Researcher: This site on a thioredoxin family protein from a Chitinophagaceae bacterium mixes aromatic rings and leucines with acidic and basic side chains. A binder must cover the greasy parts without burying unpartnered charges. Ours is a 67-residue minibinder.

The target sequence is MKRNIIILSVLIILSSCSNTPFKNLSKVKYTTTRDEGHEGNSKIAIGIINRSVLENDTAFHWLNENYKFAKPDDANAVNAFEEKKDKFQVLIFGGTWCEDTKNLLPLFYKLADKSNYSEKNILLVAVDRTKVAVKDLHKKYNLQLLPTFIVLRNGIEVGRVVEYGKTGAIDKELGEIVSKIE

The starting binder is QPAEYSEEQAAFIMRRLRRAAARQAGSENPAESQEKLRRFFRFLARQYKHHREARRLLLALFRHVFQ

In silico complex, binder last:
């Protein structure tokens, strides 16, 4: 009886630690609206999206176009992402209408590709101009600007890069955060 | 002479700079827009840091825009 209670208690604790936003929000679930006053290629996605959503809609042609020109060439960042790849997740807030998201999100995906970093460890939360996110994630993470890249370890934020970062080298800045994960 | 980088890369840089400049010109908060444009120039300079001619072009354009 006491041994069974201890095992159950350990399982509950482990389950609680693993119940992060990623577990409950890993499935694509989003709506779209028109970006009023903006033509053609200004569709606003709201909710949980992934790379495939962006690749399969011509309104999001900027993803593949900007991926071509992205240069995430910081070797330390690539090495850190690859070495630590099973130890962290990345929560991304972005706007499909937001020019800075269009510049930076493709660079991040190219960093991930070069590092063999799995899409399943990336949670992409799309917001409109109100920056209100599903499940109040914008409040939980104090979202201010787009895009915001948040590095999580076991559901706990260990660092973030906001917009172009401090230096304009978001690959280097993300790599520095990841390299410190034990 | 941009012999070390493609015409496609030059067009990409120019399109993004034109969009950024248009956003600044239409902004209700010019100081905030100008700082965002500076951060964007730093991003581009970092992306092309190993491409000497592209970096020189970006620096020249930066001086032209902000001088």
């Amino acid at each position: 009886m006491k041994r069974n209670i201890i095992i159950l208690s350990v399982l509950i604790i482990l389950s609680s630690c693993s119940n992060t936003p990623f577990k409950n929000l890993s499935k694509v679930k989003y709506t779209t609206t028109r970006d009023e006053g903006h033509e053609g290629n200004s569709k606003i996605a709201i909710g949980i999206i992934n790379r495939s959503v962006l690749e399969n809609d011509t309104a999001f042609h900027w993803l593949n176009e900007n991926y071509k020109f992205a240069k995430p060439d910081d070797a330390n960042a690539v090495n850190a992402f690859e070495e630590k790849k099973d130890k962290f997740q990345v929560l991304i807030f972005g706007g499909t209408w937001c020019e800075d998201t269009k510049n930076l999100l493709p660079l991040f995906y190219k960093l991930a590709d070069k590092s063999n970093y799995s899409e399943k460890n990336i949670l992409l939360v799309a917001v409109d101009r109100t920056k209100v996110a599903v499940k109040d994630l914008h409040k939980k993470y104090n979202l201010q600007l787009l895009p915001t890249f948040i590095v999580l370890r076991n559901g706990i934020e260990v660092g973030r890069v906001v917009e172009y970062g401090k230096t304009g080298a978001i690959d280097k800045e993300l790599g520095e955060i990841v390299s410190k994960i034990e | 002479q941009p012999a070390e980088y493609s015409e496609e890369q030059a067009a990409f840089i120019m399109r993004r700079l034109r969009r950024a400049a248009a956003r600044q010109a239409g902004s209700e908060n010019p100081a905030e827009s100008q700082e965002k444009l500076r951060r964007f120039f730093r991003f581009l300079a970092r992306q092309y840091k190993h491409h000497r001619e592209a970096r020189r072009l970006l620096l020249a354009l930066f001086r032209h825009v902000f001088q």

Modeller: All the structures and outcomes here are computed from models of the complex, not measured. Each variant is compared with the baseline, the best design so far. Substitutions are always in the binder, and the contact partners we name belong to the target.

Researcher: Binder Arg16, in helix 1, hydrogen-bonds to Asn66 and Asn103, while loop residue His50 grazes Asp73. Does R16N with H50R gain or lose affinity?

Modeller: Neither; predicted affinity is conserved, so the baseline stays. Asn16 still bonds to Asn103, which may suffice, and Arg50 finds no stable partner.

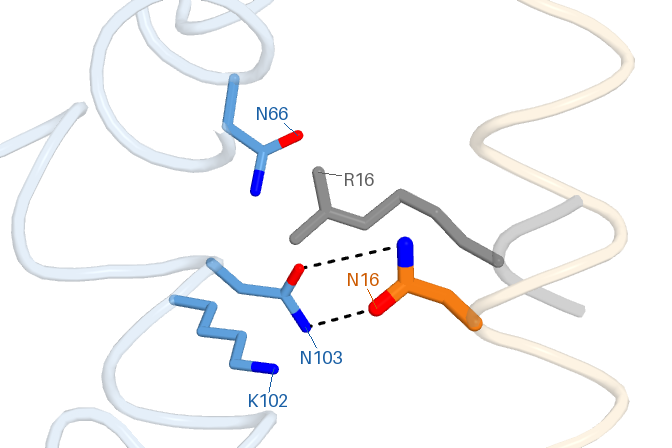
R16N near target Asn66, Lys102 and Asn103, with the old side chain gray, the new one orange and target residues blue. Here and below, any dashes link polar atoms that lie close in one sampled model; the text goes by what most predictions agree on, which may be fewer bonds.

Researcher: In helix 1, Gln9 rests against target Phe69 and Arg19 forms a salt bridge with Glu99. What do Q9F and R19F change?

Modeller: Nothing, by prediction, and neither is kept. Each ring lies against the same partner, and binder Tyr48 gains a hydrogen bond to Phe69's backbone, perhaps offsetting the lost bridge.

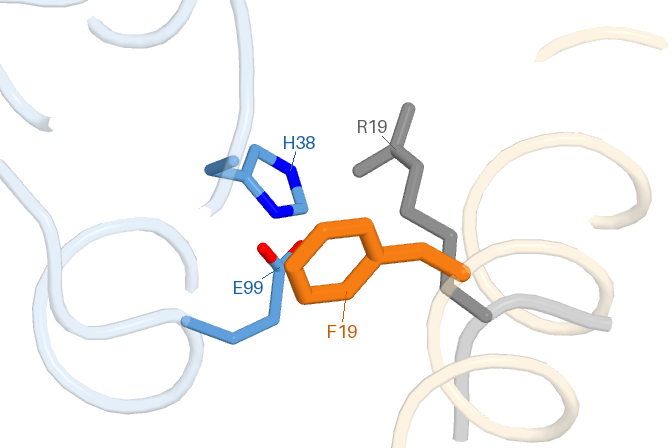
R19F with target His38 and Glu99.

Researcher: Phe43, in helix 2, nestles among target Asn103, Leu104, Leu107 and Tyr164. Is F43M, with R16Q at the asparagine-binding position, predicted to bind more strongly?

Modeller: No, it appears weaker, with no reliable bound arrangement. Flexible methionine may fill that largely hydrophobic patch less well than a ring, though either substitution could be responsible.

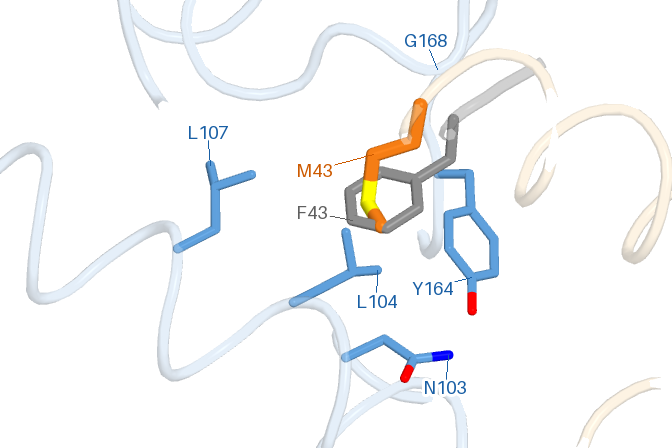
F43M among target Asn103, Leu104, Leu107, Tyr164 and Gly168.

Researcher: Also in helix 2, Phe40 touches target Tyr164 and Gln47 hydrogen-bonds to Lys71's backbone. Can I order F40D with Q47E without losing binding?

Modeller: No, predicted binding drops and the placement is uncertain. Aspartate puts charge against an aromatic surface, and glutamate cannot donate a hydrogen bond as glutamine can. Either might hurt.

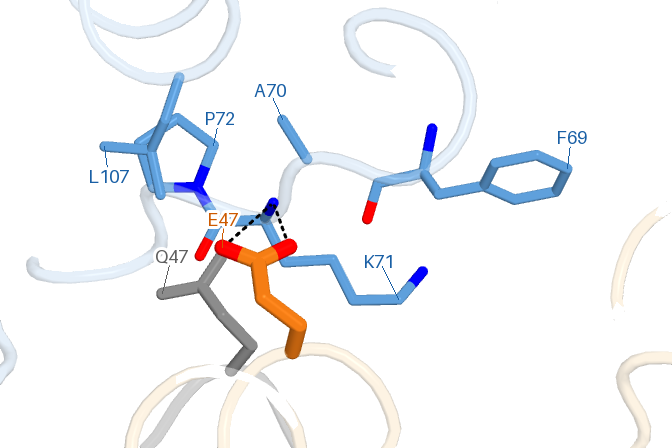
Q47E near target Phe69, Ala70, Lys71, Pro72 and Leu107.

Researcher: F40V and F43L replace both rings contacting target Tyr164 with aliphatic groups. How does predicted affinity change?

Modeller: It falls, and the model settles on no convincing complex. Hydrophobicity alone seems insufficient, but this pair cannot show which ring matters.

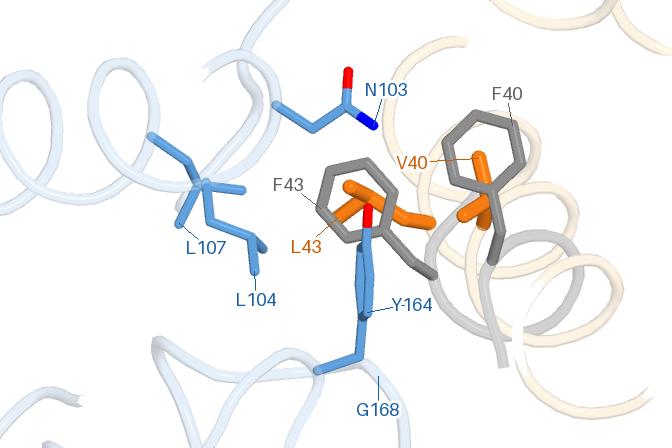
F43L and F40V with target Asn103, Leu104, Leu107, Tyr164 and Gly168.

Researcher: Arg46, in helix 2, forms salt bridges with target Asp73 and Asp74 and touches Ala169. Does R46E gain or lose affinity?

Modeller: It gains predicted affinity and becomes the baseline. Glu46 lies against target loop residues Gly168 and Ala169, binder Arg42 bonds to Lys166's backbone, and binder Phe40 reaches Asn103. A closer fit along that loop may outweigh the lost bridges.

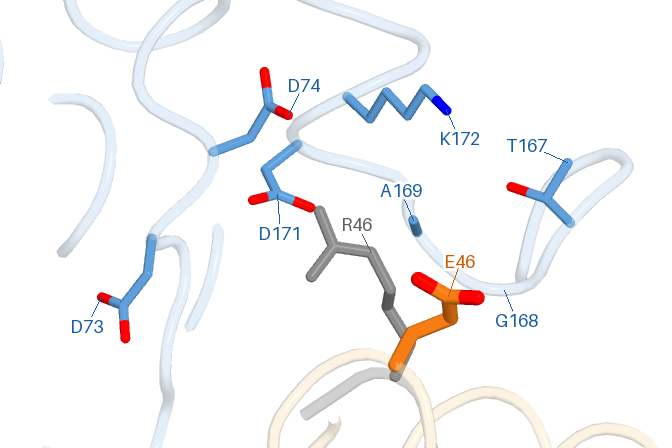
R46E near target Asp73, Asp74, Gly168 and Ala169.

Researcher: Binder loop residues Tyr5 and Ser6 have no lasting target contact. What is the effect of Y5F with S6L?

Modeller: None is predicted, so the baseline stands. Phe5 only brushes Lys71 and Leu6 stays unengaged, so the extra hydrophobicity probably buries little.

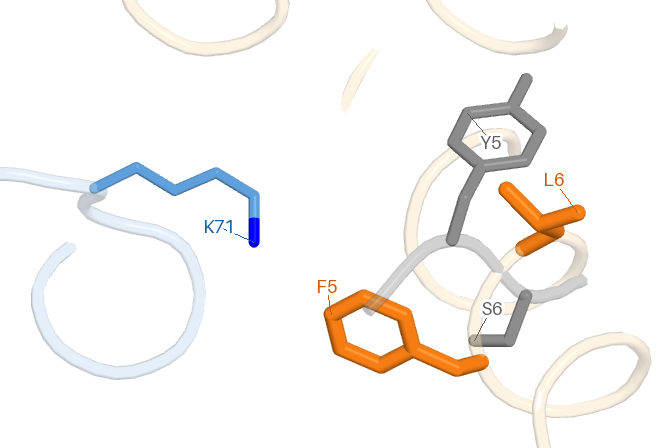
Y5F and S6L near target Lys71, with the old binder overlaid on the new pose.

Researcher: Arg16 now pairs with target Glu99 and bonds to Asn103, while Glu46 meets Gly168 and Ala169. Is R16I with E46R predicted to bind more strongly?

Modeller: No, it appears weaker and has no dependable pose. It undoes a favorable substitution, and isoleucine cannot make arginine's polar contacts, so both may contribute.

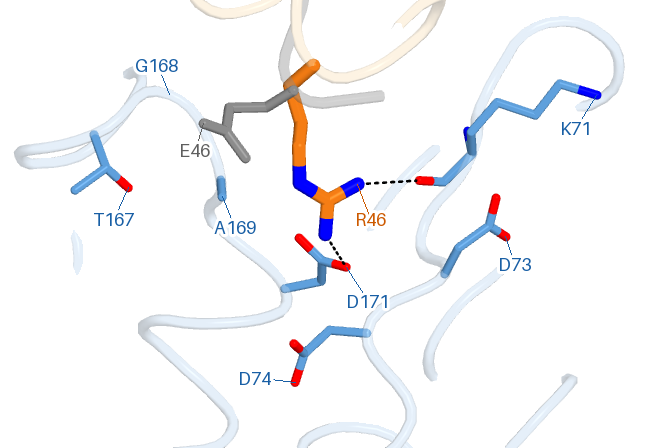
E46R near target Asp73, Asp74, Gly168 and Ala169.

Researcher: Phe40 and Phe43 both touch target Asn103 and Tyr164, with Phe43 also against the leucines. Can I order F40Y with F43Y without losing binding?

Modeller: No, binding is expected to drop, and the docking is unreliable. The rings remain, so a hydroxyl may be crowded or stripped of water without finding a partner.

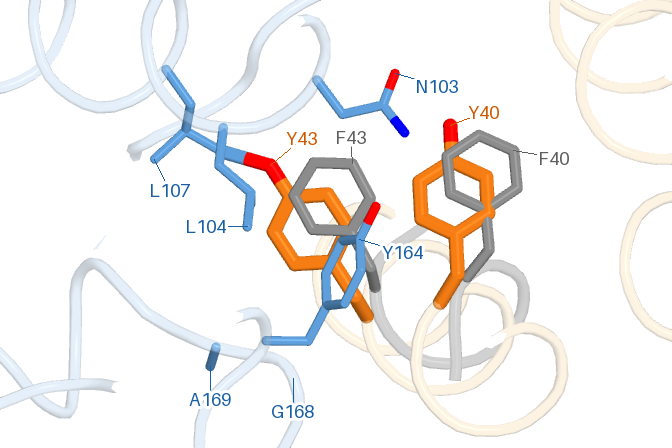
F43Y and F40Y near target Asn103, Leu104, Leu107 and Tyr164.

Researcher: Gln9 lies against target Phe69, while Ser33 in helix 2 makes no consistent contact. How do Q9E and S33A change predicted affinity?

Modeller: It rises sharply, and both enter the baseline. Glu9 keeps the Phe69 contact and adds a salt bridge with Lys71, although binder Arg23 loses one with Glu99. Ala33 stays unengaged but may stabilize its helix. Their contributions cannot be separated.

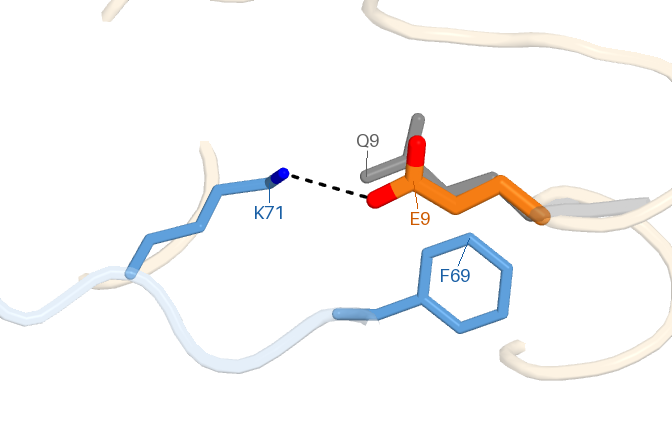
Q9E with target Phe69 and Lys71.

Researcher: Phe43 covers target Leu104, Leu107 and Tyr164, and Glu46 touches Gly168 and Ala169. Does F43V with E46N gain or lose affinity?

Modeller: It loses a great deal of predicted affinity. Val43 touches Tyr164 and Gly168 but misses the leucines, and Asn46 retains only Ala169. Uncovering the leucines is a plausible cause, though the loop contact shrinks too.

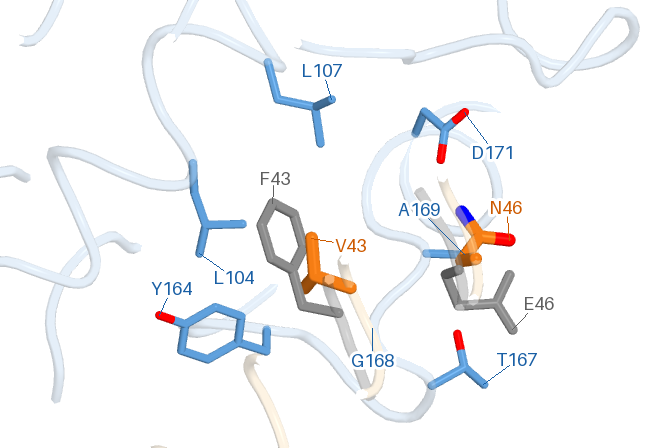
F43V and E46N near target Leu104, Leu107, Tyr164, Gly168 and Ala169.

Researcher: In helix 1, Glu8 pairs with target Lys68 and touches Phe69, while Phe12 rests on Asn66 and Phe69. What is the effect of E8D with F12Y?

Modeller: Neutral, by prediction, so neither is kept. The shorter Asp8 loses the bridge, but Tyr12 stays on Phe69 and hydrogen-bonds to Asn66. Binder Arg16, Arg19 and Arg23 also gain polar contacts, which may compensate.

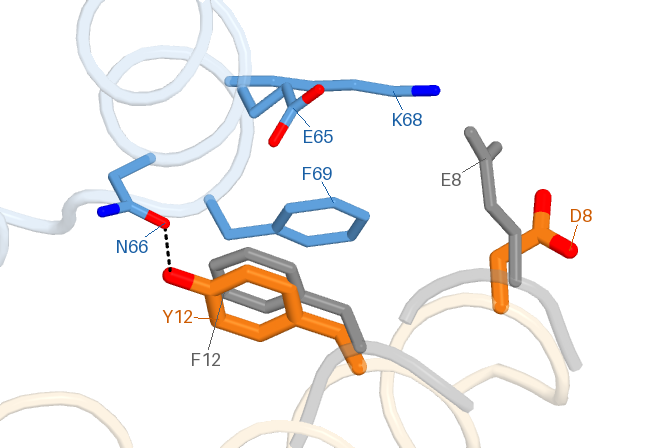
F12Y and E8D with target Glu65, Asn66, Lys68 and Phe69.

Researcher: Phe12 meets target Asn66 and Phe69, while Gln47 bonds to Lys71's backbone and now touches Leu107. Is F12K with Q47L predicted to bind more strongly?

Modeller: No, it appears far weaker, with no trustworthy placement. Lysine removes a ring from beside Phe69, and leucine's side chain cannot hydrogen-bond. Either loss could explain it.

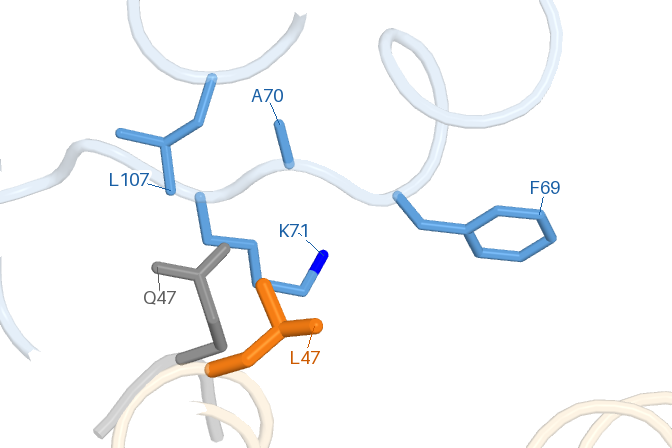
Q47L near target Phe69, Ala70, Lys71 and Leu107.

Researcher: Glu8 pairs with target Lys68, and Tyr48 in helix 2 leans on Lys71. Can I order E8K with Y48W without losing binding?

Modeller: No, modelled binding drops. Trp48 touches both Phe69 and Lys71, while Lys8 keeps Phe69 but loses the bridge. Since the Asp8 variant lost that bridge harmlessly, repulsion from the target's lysines or tryptophan's bulk seems a likelier cause.

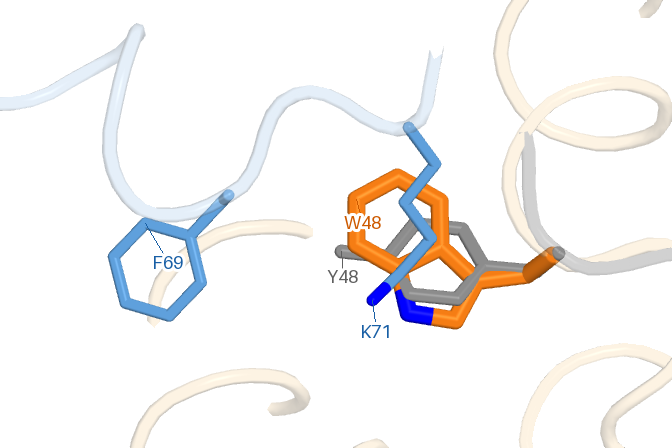
Y48W with target Phe69 and Lys71.

Researcher: Loop residue His50 has no stable target partner in this baseline. How does H50D change predicted affinity?

Modeller: It holds steady, and the baseline is unchanged. Asp50 is as unengaged as Arg50 was, suggesting that charge matters little here.

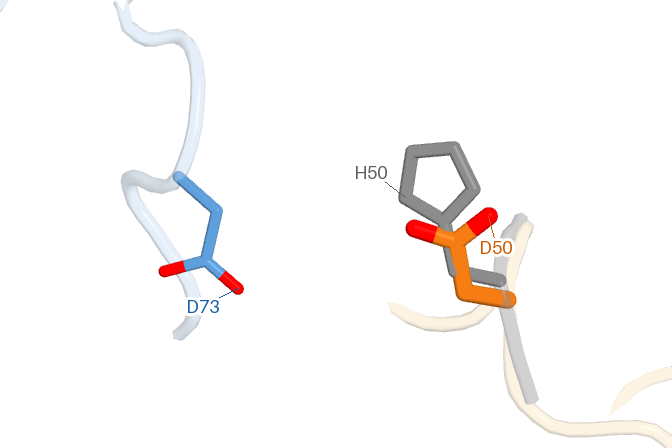
H50D near target Asp73.

Researcher: Phe40 touches target Asn103 and Tyr164, while Arg52 in helix 3 has no persistent contact. Does F40V with R52E gain or lose affinity?

Modeller: It gains predicted affinity, and both are kept. Val40 retains Tyr164, binder Phe43 regains Asn103, and binder Arg19 adds a bridge to Glu39. Glu52 stays unengaged but could help by reducing the binder's positive charge, so neither substitution earns sole credit. Valine's acceptance here suggests that F43L hurt the earlier F40V variant, though the baselines differ.

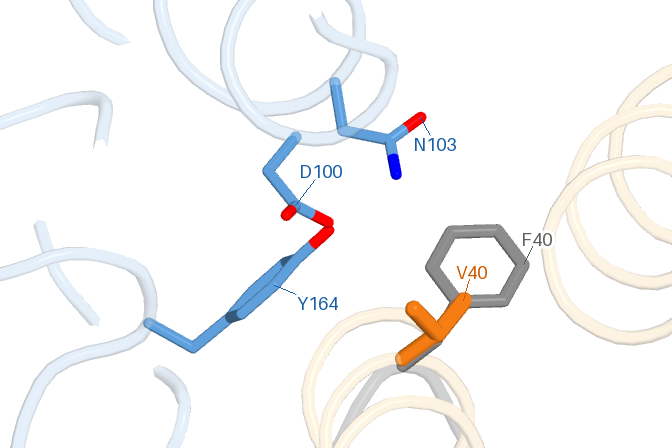
F40V with target Asp100, Asn103 and Tyr164.

Researcher: Which design is best overall, and what does this target want?

Modeller: That latest baseline, carrying Q9E, S33A, F40V, R46E and R52E. It is predicted to bind far better than the start, with a confidently modelled interface.

Its sequence is QPAEYSEEEAAFIMRRLRRAAARQAGSENPAEAQEKLRRVFRFLAEQYKHHEEARRLLLALFRHVFQ

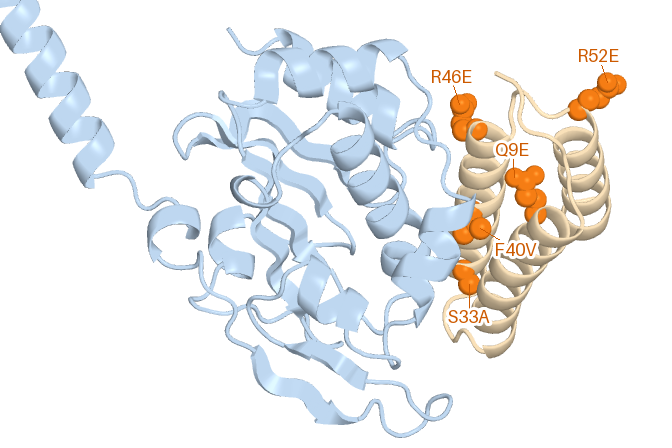
The final complex, with the target pale blue, the binder pale orange and side chains that differ from the start as orange spheres.

The predictions favor phenylalanine at binder position 43, over target Leu104, Leu107 and Tyr164. Every variant replacing it fares worse, although each carries another substitution. Position 40 can be a smaller hydrophobic residue, while position 12 suits an aromatic ring beside target Phe69.

Around that core, they favor binder Glu8 and Glu9 facing target Lys68 and Lys71, Gln47 bonding to Lys71's backbone, and Glu46 against target Gly168 and Ala169. Binder Arg16, Arg19, Arg23, Lys36 and Arg39 complement the acidic stretch formed by target Glu39, Glu99, Asp100 and Glu163, though not every bridge seems essential.

They caution against arginine at binder position 46 and, less certainly because the substitutions come in pairs, against lysine at 8 or 12, aspartate at 40, tyrosine at both 40 and 43, and losing the amide at 47.